Researcher: The target is a bacterial transposase family protein.

Target sequence: MKNIHPNISLSAAENRNVYRDGIELLLGRVSLLSGKDRVLMTMYLENGNTFYQMAQLVGVNEVTIARRIQKITRRLMEGEYIECLRNRDKFNRKEMNIARDYFLGGLSIKKIAVKRKMSYYGVRERVNKIRKTIRKLKN

Starting minibinder: MEELKKELKELIEEYFRLVKEKERLPKYIEKREKEIEAIKDEEKREKLKKKSKWENLYRALSIHSKFKRIKNLIKEILEEIEKLEQ

This is the structural model for those sequences.
Amino acid sequence: MKNIHPNISLSAAENRNVYRDGIELLLGRVSLLSGKDRVLMTMYLENGNTFYQMAQLVGVNEVTIARRIQKITRRLMEGEYIECLRNRDKFNRKEMNIARDYFLGGLSIKKIAVKRKMSYYGVRERVNKIRKTIRKLKN
Amino acid sequence: MEELKKELKELIEEYFRLVKEKERLPKYIEKREKEIEAIKDEEKREKLKKKSKWENLYRALSIHSKFKRIKNLIKEILEEIEKLEQ
């Protein structure tokens, strides 16, 4: 079966069409993810795997998978890491790495401190600074 | 062979049911948005607006994932049928 996607005969006046705009944006941002989250989103959006199949692979129930997919989706669509990328010139590389770990990956400050070989306080201070900077940019 | 052809027919029928489901989604979203905009309580209206936005996206993702699955299954069956006809 050749690539028979429904034509975009949906009304252009229906706004930018949440279906197409949201899906295309998410697909383009999947590469920002790493580890398990990237695998889950690839399984779901590129392979068409069911939550049941994904749950069996990871060893959790389907509700846990569904909640994780929704959380990843929200972070990729409107998360603080995306705001950091939009305002890349306001953040150095260390801050971008921490933002990715914390705001996109959802790692705890303790885990980031171990991963990045920083003190707990150092990571927390940077997370707070990033959050404050983002709030100022949103007015 | 007959079993593969029957399965293929069922998948093609499901594919077109998904096409119709995708075509209905914009109308469903519009209707829901109008219902929410009619809510007089501003706090309740804005809360439901935000919740509905995410729910609509999740529906779109589900439909997208189902298309990926069905297209893959159809492709696999067509490849098997082709092998058997050789």

Modeller: The structures and binding effects here may be plausible, but all are computed rather than measured.

Researcher: Binder Trp54, in helix 2, lies against the target's Arg74, Met77 and Glu78. What does Trp54 to Glu do?

Modeller: The modelled interaction gets much weaker, and no reliable bound arrangement emerges. The starting design remains the reference. A short, charged side chain probably cannot replace the broad ring covering that patch.

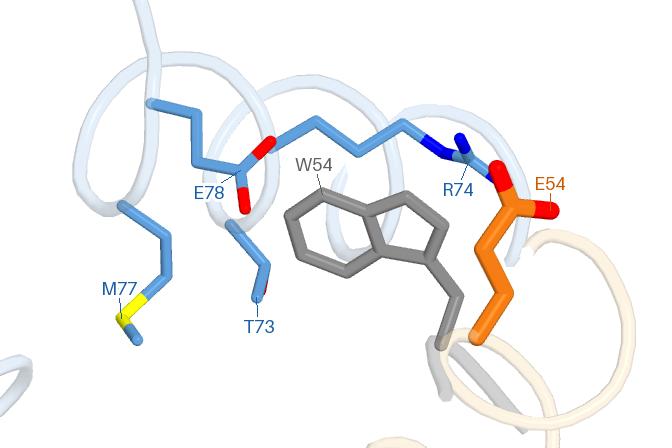
Trp54 to Glu, overlaid on the earlier pose by target Arg74, Met77 and Glu78, with the old side chain gray, the new orange and target residues blue. Only one of the repeated predictions is pictured each time, with dashes for its possible hydrogen bonds; the text follows the consensus of the predictions, so the two can differ.

Researcher: Binder Pro26, in helix 1, has no consistent target contact. What about Pro26 to Leu?

Modeller: That is expected to help, and the variant becomes the reference. Leucine reaches target Tyr19. It may both add nonpolar contact and steady the helix, since proline lacks a backbone hydrogen-bond donor.

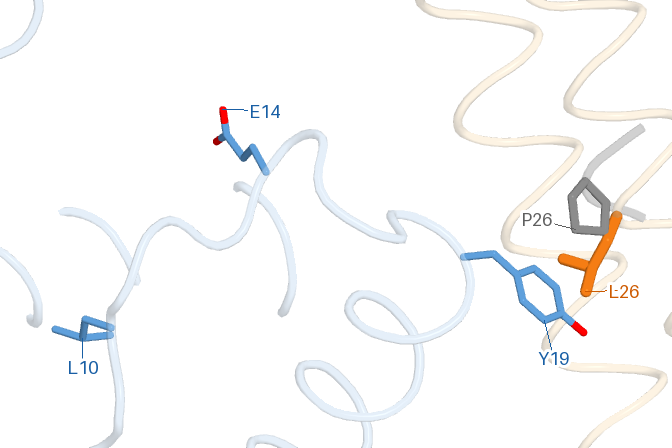
Pro26 to Leu near target Leu10, Glu14 and Tyr19.

Researcher: In helix 2, Ala60 touches target Tyr19 and Ile23, while Arg69 rests on target Gly48 and hydrogen-bonds to its backbone. Suppose we combine Ala60 to Ile with Arg69 to Leu?

Modeller: The pair is inferior by the score. Ile60 keeps alanine's partners and Leu69 still touches Gly48, but the hydrogen bond disappears. That loss or crowding at position 60 could be responsible; the effects cannot be separated.

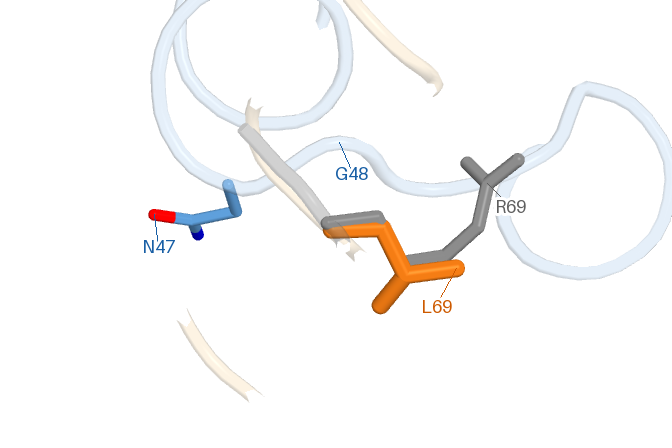
Arg69 to Leu by target Asn47 and Gly48, with the old binder overlaid on the new pose.

Researcher: On the same helix, Tyr58 contacts target Gln70 and Thr73 and hydrogen-bonds to Arg74. Lys68 only grazes target residues Leu45 to Gly48. How do Tyr58 to Ser and Lys68 to Ile fare together?

Modeller: They are expected to hurt badly. Ile68 settles against target Asn47 and Gly48, but Ser58 has no lasting contact. Losing tyrosine's reach is a plausible cause, though this variant does not isolate it.

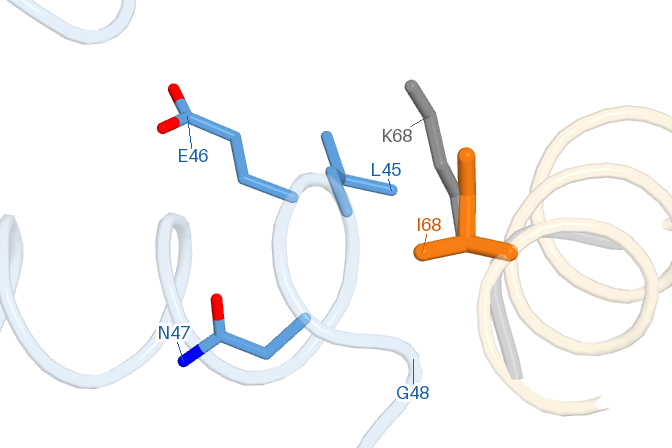
Lys68 to Ile beside target Leu45, Glu46, Asn47 and Gly48.

Researcher: Further along helix 2, Asn72 hydrogen-bonds to the backbone of target Asn47. And Asn72 to Ser?

Modeller: The modelled interaction gets weaker. Serine makes no stable contact, probably because it is too short to reach that target loop.

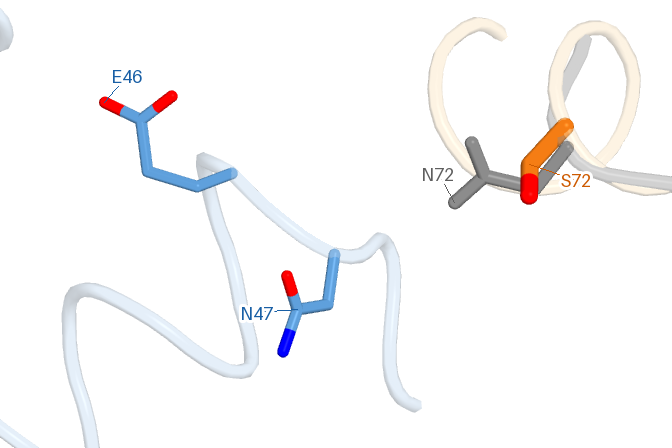
Asn72 to Ser near target Glu46 and Asn47.

Researcher: Leu61, in helix 2, sits against the target's Leu26 and Leu45, and Arg69 bonds to target Gly48. What happens with Leu61 to Phe plus Arg69 to Lys?

Modeller: This variant is far inferior by the score, with no dependable placement on the target. The rigid ring may fit poorly, or lysine may not reproduce arginine's hydrogen bonding. Either substitution could be at fault.

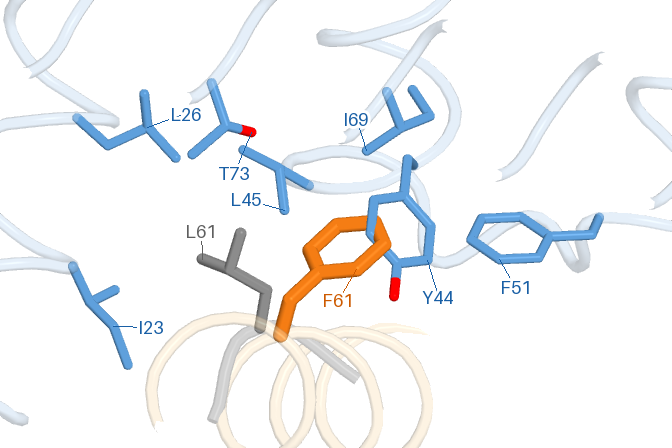
Leu61 to Phe, overlaid on the earlier pose among target Ile23, Leu26, Tyr44, Leu45 and Thr73.

Researcher: Lys22, in helix 1, is near the like charge of target Arg20. Ser62, in helix 2, makes a backbone hydrogen bond with target Tyr44. What about Lys22 to Asp with Ser62 to Ala?

Modeller: The modelled interaction gets stronger, so both join Leu26 in the reference. Asp22 forms a salt bridge with target Arg16 and a hydrogen bond with His5. Ala62 keeps the backbone bond. Trading repulsion for attraction is a likely explanation, but alanine also favors helices, so neither gets sole credit.

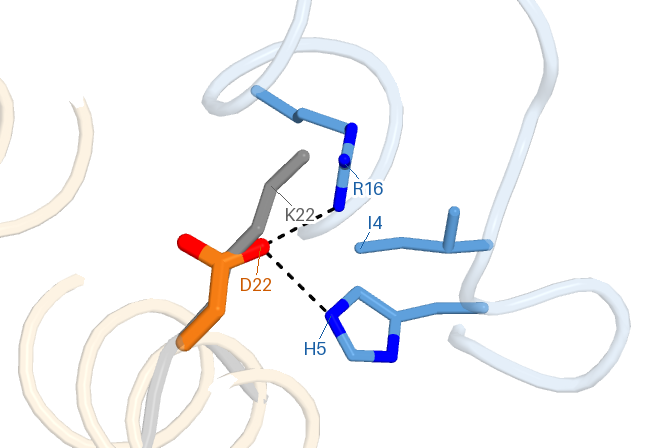
Lys22 to Asp by target Ile4, His5 and Arg16, with the old binder overlaid on the new pose.

Researcher: Binder Trp54 still covers target Arg74, Met77 and Glu78. How does Trp54 to Phe compare?

Modeller: It is expected to hurt considerably. Phenylalanine touches the same residues, although elsewhere binder Ala60 loses target Tyr19 and Ala62 loses its bond to target Tyr44. Taken with the glutamate result, this suggests the patch needs tryptophan's size and shape, beyond just an aromatic ring.

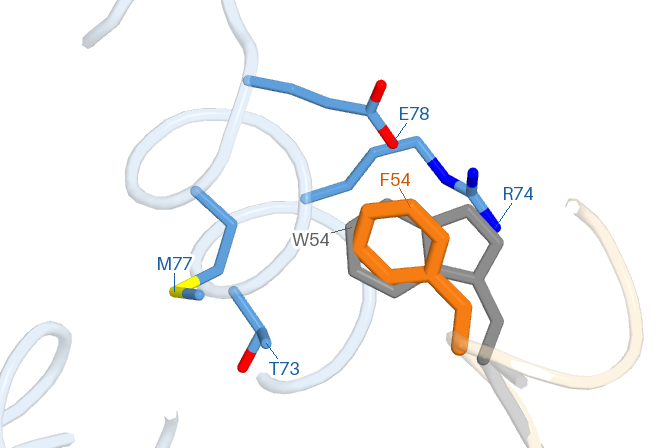
Trp54 to Phe against target Thr73, Arg74, Met77 and Glu78.

Researcher: Now Tyr58 to Met, replacing the residue that lies on target Gln70 and Thr73 and bonds to Arg74?

Modeller: By the score, it is inferior. Methionine retains Gln70 and Thr73 but not the hydrogen bond. The site seems to prefer a ring with a polar tip, which neither methionine nor serine supplies.

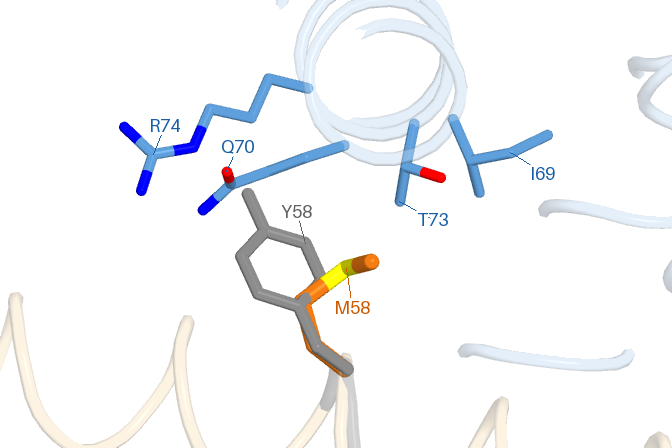
Tyr58 to Met beside target Ile69, Gln70, Thr73 and Arg74.

Researcher: Binder Leu57, in helix 2, touches target Tyr19. What comes of Leu57 to Phe?

Modeller: The modelled interaction is essentially unchanged, so the reference keeps leucine. The ring also reaches the target's Gly22, Ile23, Leu26, Thr73 and Met77, while binder Val19 and Ala62 lose contacts. Those changes may cancel: touching more of the target need not improve a design.

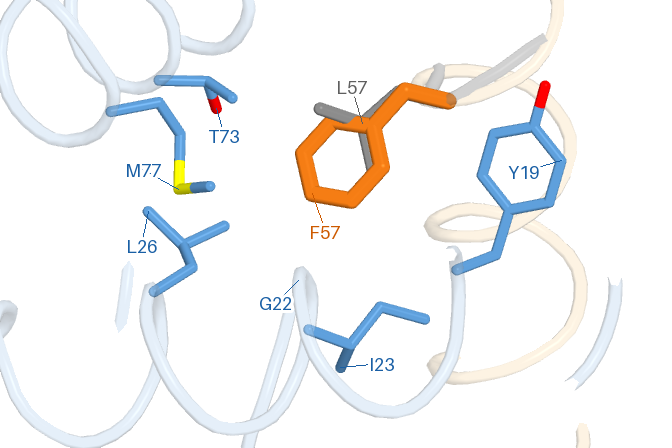
Leu57 to Phe among target Tyr19, Gly22, Ile23, Leu26, Thr73 and Met77.

Researcher: In the reference, binder Ala60 rests on target Tyr19. What about Ala60 to Lys?

Modeller: The modelled interaction weakens sharply. Lysine still touches Tyr19, but binder Val19 and Asp22 lose target His5. A long, charged side chain may be hard to accommodate here. A preference for small residues would also fit the earlier variant containing Ile60.

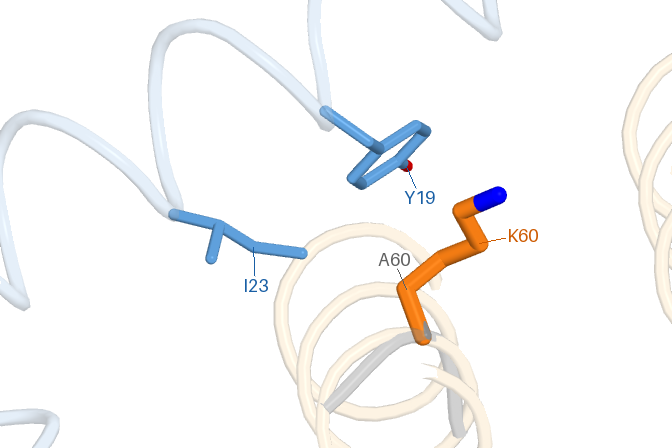
Ala60 to Lys near target Tyr19 and Ile23.

Researcher: Binder Leu61 now contacts the target's Ile23, Leu26 and Leu45. What does Leu61 to Glu give?

Modeller: A far inferior variant by the score, whose position on the target is uncertain. Burying a carboxylate among nonpolar side chains would cost it its surrounding water with little in return.

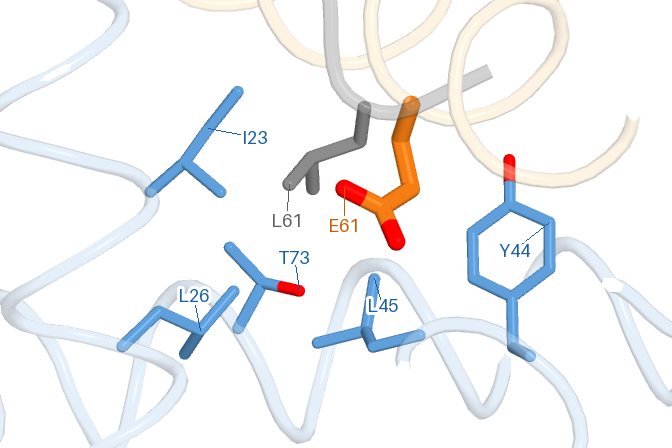
Leu61 to Glu, overlaid on the earlier pose among target Ile23, Leu26, Tyr44, Leu45 and Thr73.

Researcher: Asn56, in helix 2, leans on target Tyr19. How about Asn56 to Glu?

Modeller: Expect it to hurt a great deal. Glutamate finds no regular partner and the binder shifts, with its Asp22 leaving target His5 and bonding to Tyr19. The added length or charge may disturb the fit around that tyrosine.

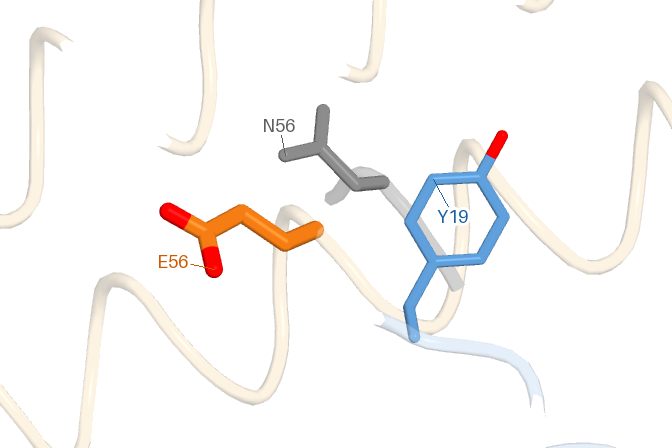
Asn56 to Glu beside target Tyr19.

Researcher: And Leu61 to Met, where leucine meets the target's Ile23, Leu26 and Leu45?

Modeller: It is superior by the score and becomes the reference. Methionine keeps those partners and adds target Tyr44 and Thr73, while binder Leu57 gains target Met77. A flexible, nonpolar chain probably follows this pocket's shape without glutamate's charge or phenylalanine's rigid bulk.

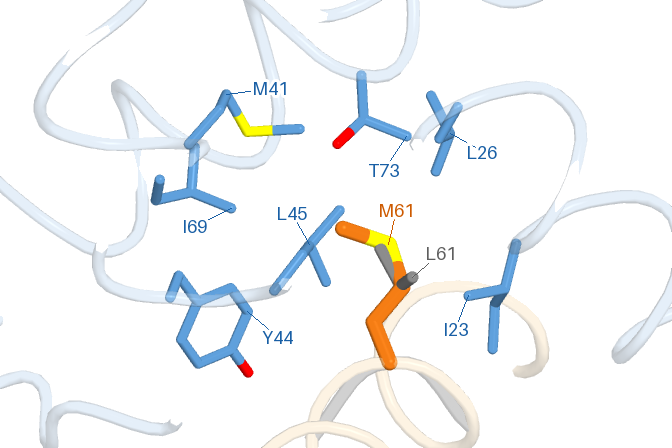
Leu61 to Met among target Ile23, Leu26, Met41, Tyr44, Leu45, Ile69 and Thr73.

Researcher: Binder Lys68 only brushes the target from Leu45 to Gly48. What does Lys68 to Arg do?

Modeller: It makes no appreciable difference by the score, and lysine stays. Arginine hydrogen-bonds to the backbone of target Glu46, while binder Leu57 loses target Met77. A bond at the interface's edge may offer little over bonding to water.

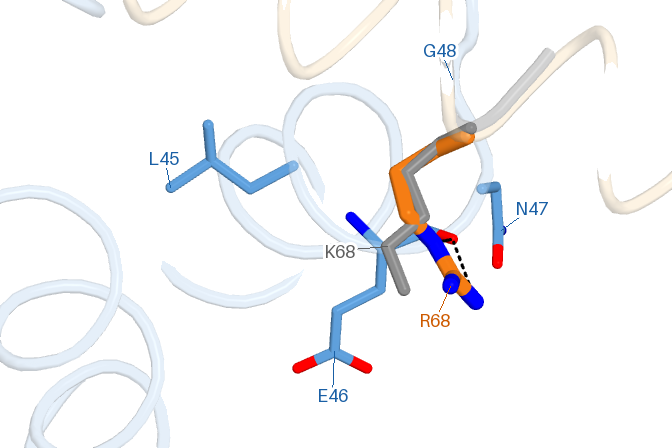
Lys68 to Arg by target Leu45, Glu46, Asn47 and Gly48.

Researcher: What about Asn56 to Lys, at the binder position that touches target Tyr19?

Modeller: The modelled interaction gets much weaker. Lysine has no persistent contact, and neighboring Leu57 loses target Tyr19 too. Since both charges fare poorly, the site probably favors a compact, neutral side chain.

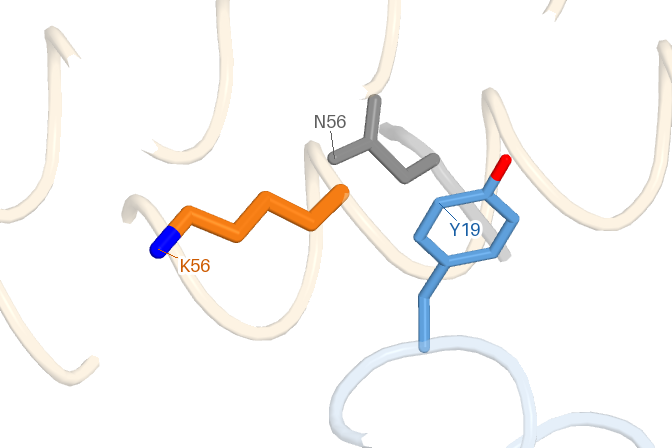
Asn56 to Lys beside target Tyr19.

Researcher: Which design is best overall?

Modeller: The one carrying Pro26 to Leu, Lys22 to Asp, Ser62 to Ala and Leu61 to Met. It is far superior to the start by the score, with a confidently predicted interface.

Its sequence: MEELKKELKELIEEYFRLVKEDERLLKYIEKREKEIEAIKDEEKREKLKKKSKWENLYRAMAIHSKFKRIKNLIKEILEEIEKLEQ

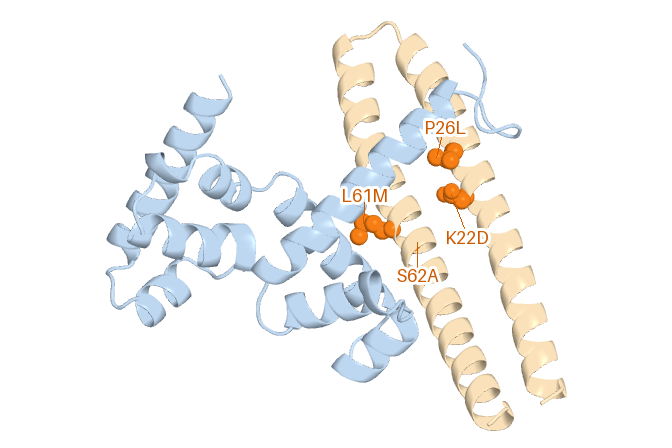
The final complex, with the target pale blue, the binder pale orange and side chains that differ from the start as orange spheres.

Researcher: What does this target want from a binder?

Modeller: On helix 2, the predictions favor a flexible, nonpolar Met61 in the pocket around the target's Ile23, Leu26 and Leu45, a broad Trp54 over target Arg74, Met77 and Glu78, and Tyr58 bonding to target Arg74. Around target Tyr19 they favor compact, neutral Asn56 and Ala60, with leucine or phenylalanine at 57. Binder Asn72, and possibly Arg69, supply useful hydrogen bonds to the target's loop backbone at Asn47 and Gly48, while position 68 takes lysine or arginine.

On helix 1, they favor leucine over proline at 26 and an acidic residue at 22 facing target Arg16, though the latter appears only alongside Ala62. They argue against charges at binder positions 56, 60 and 61, smaller residues at 54, 58 and 72, and assuming that every added contact helps.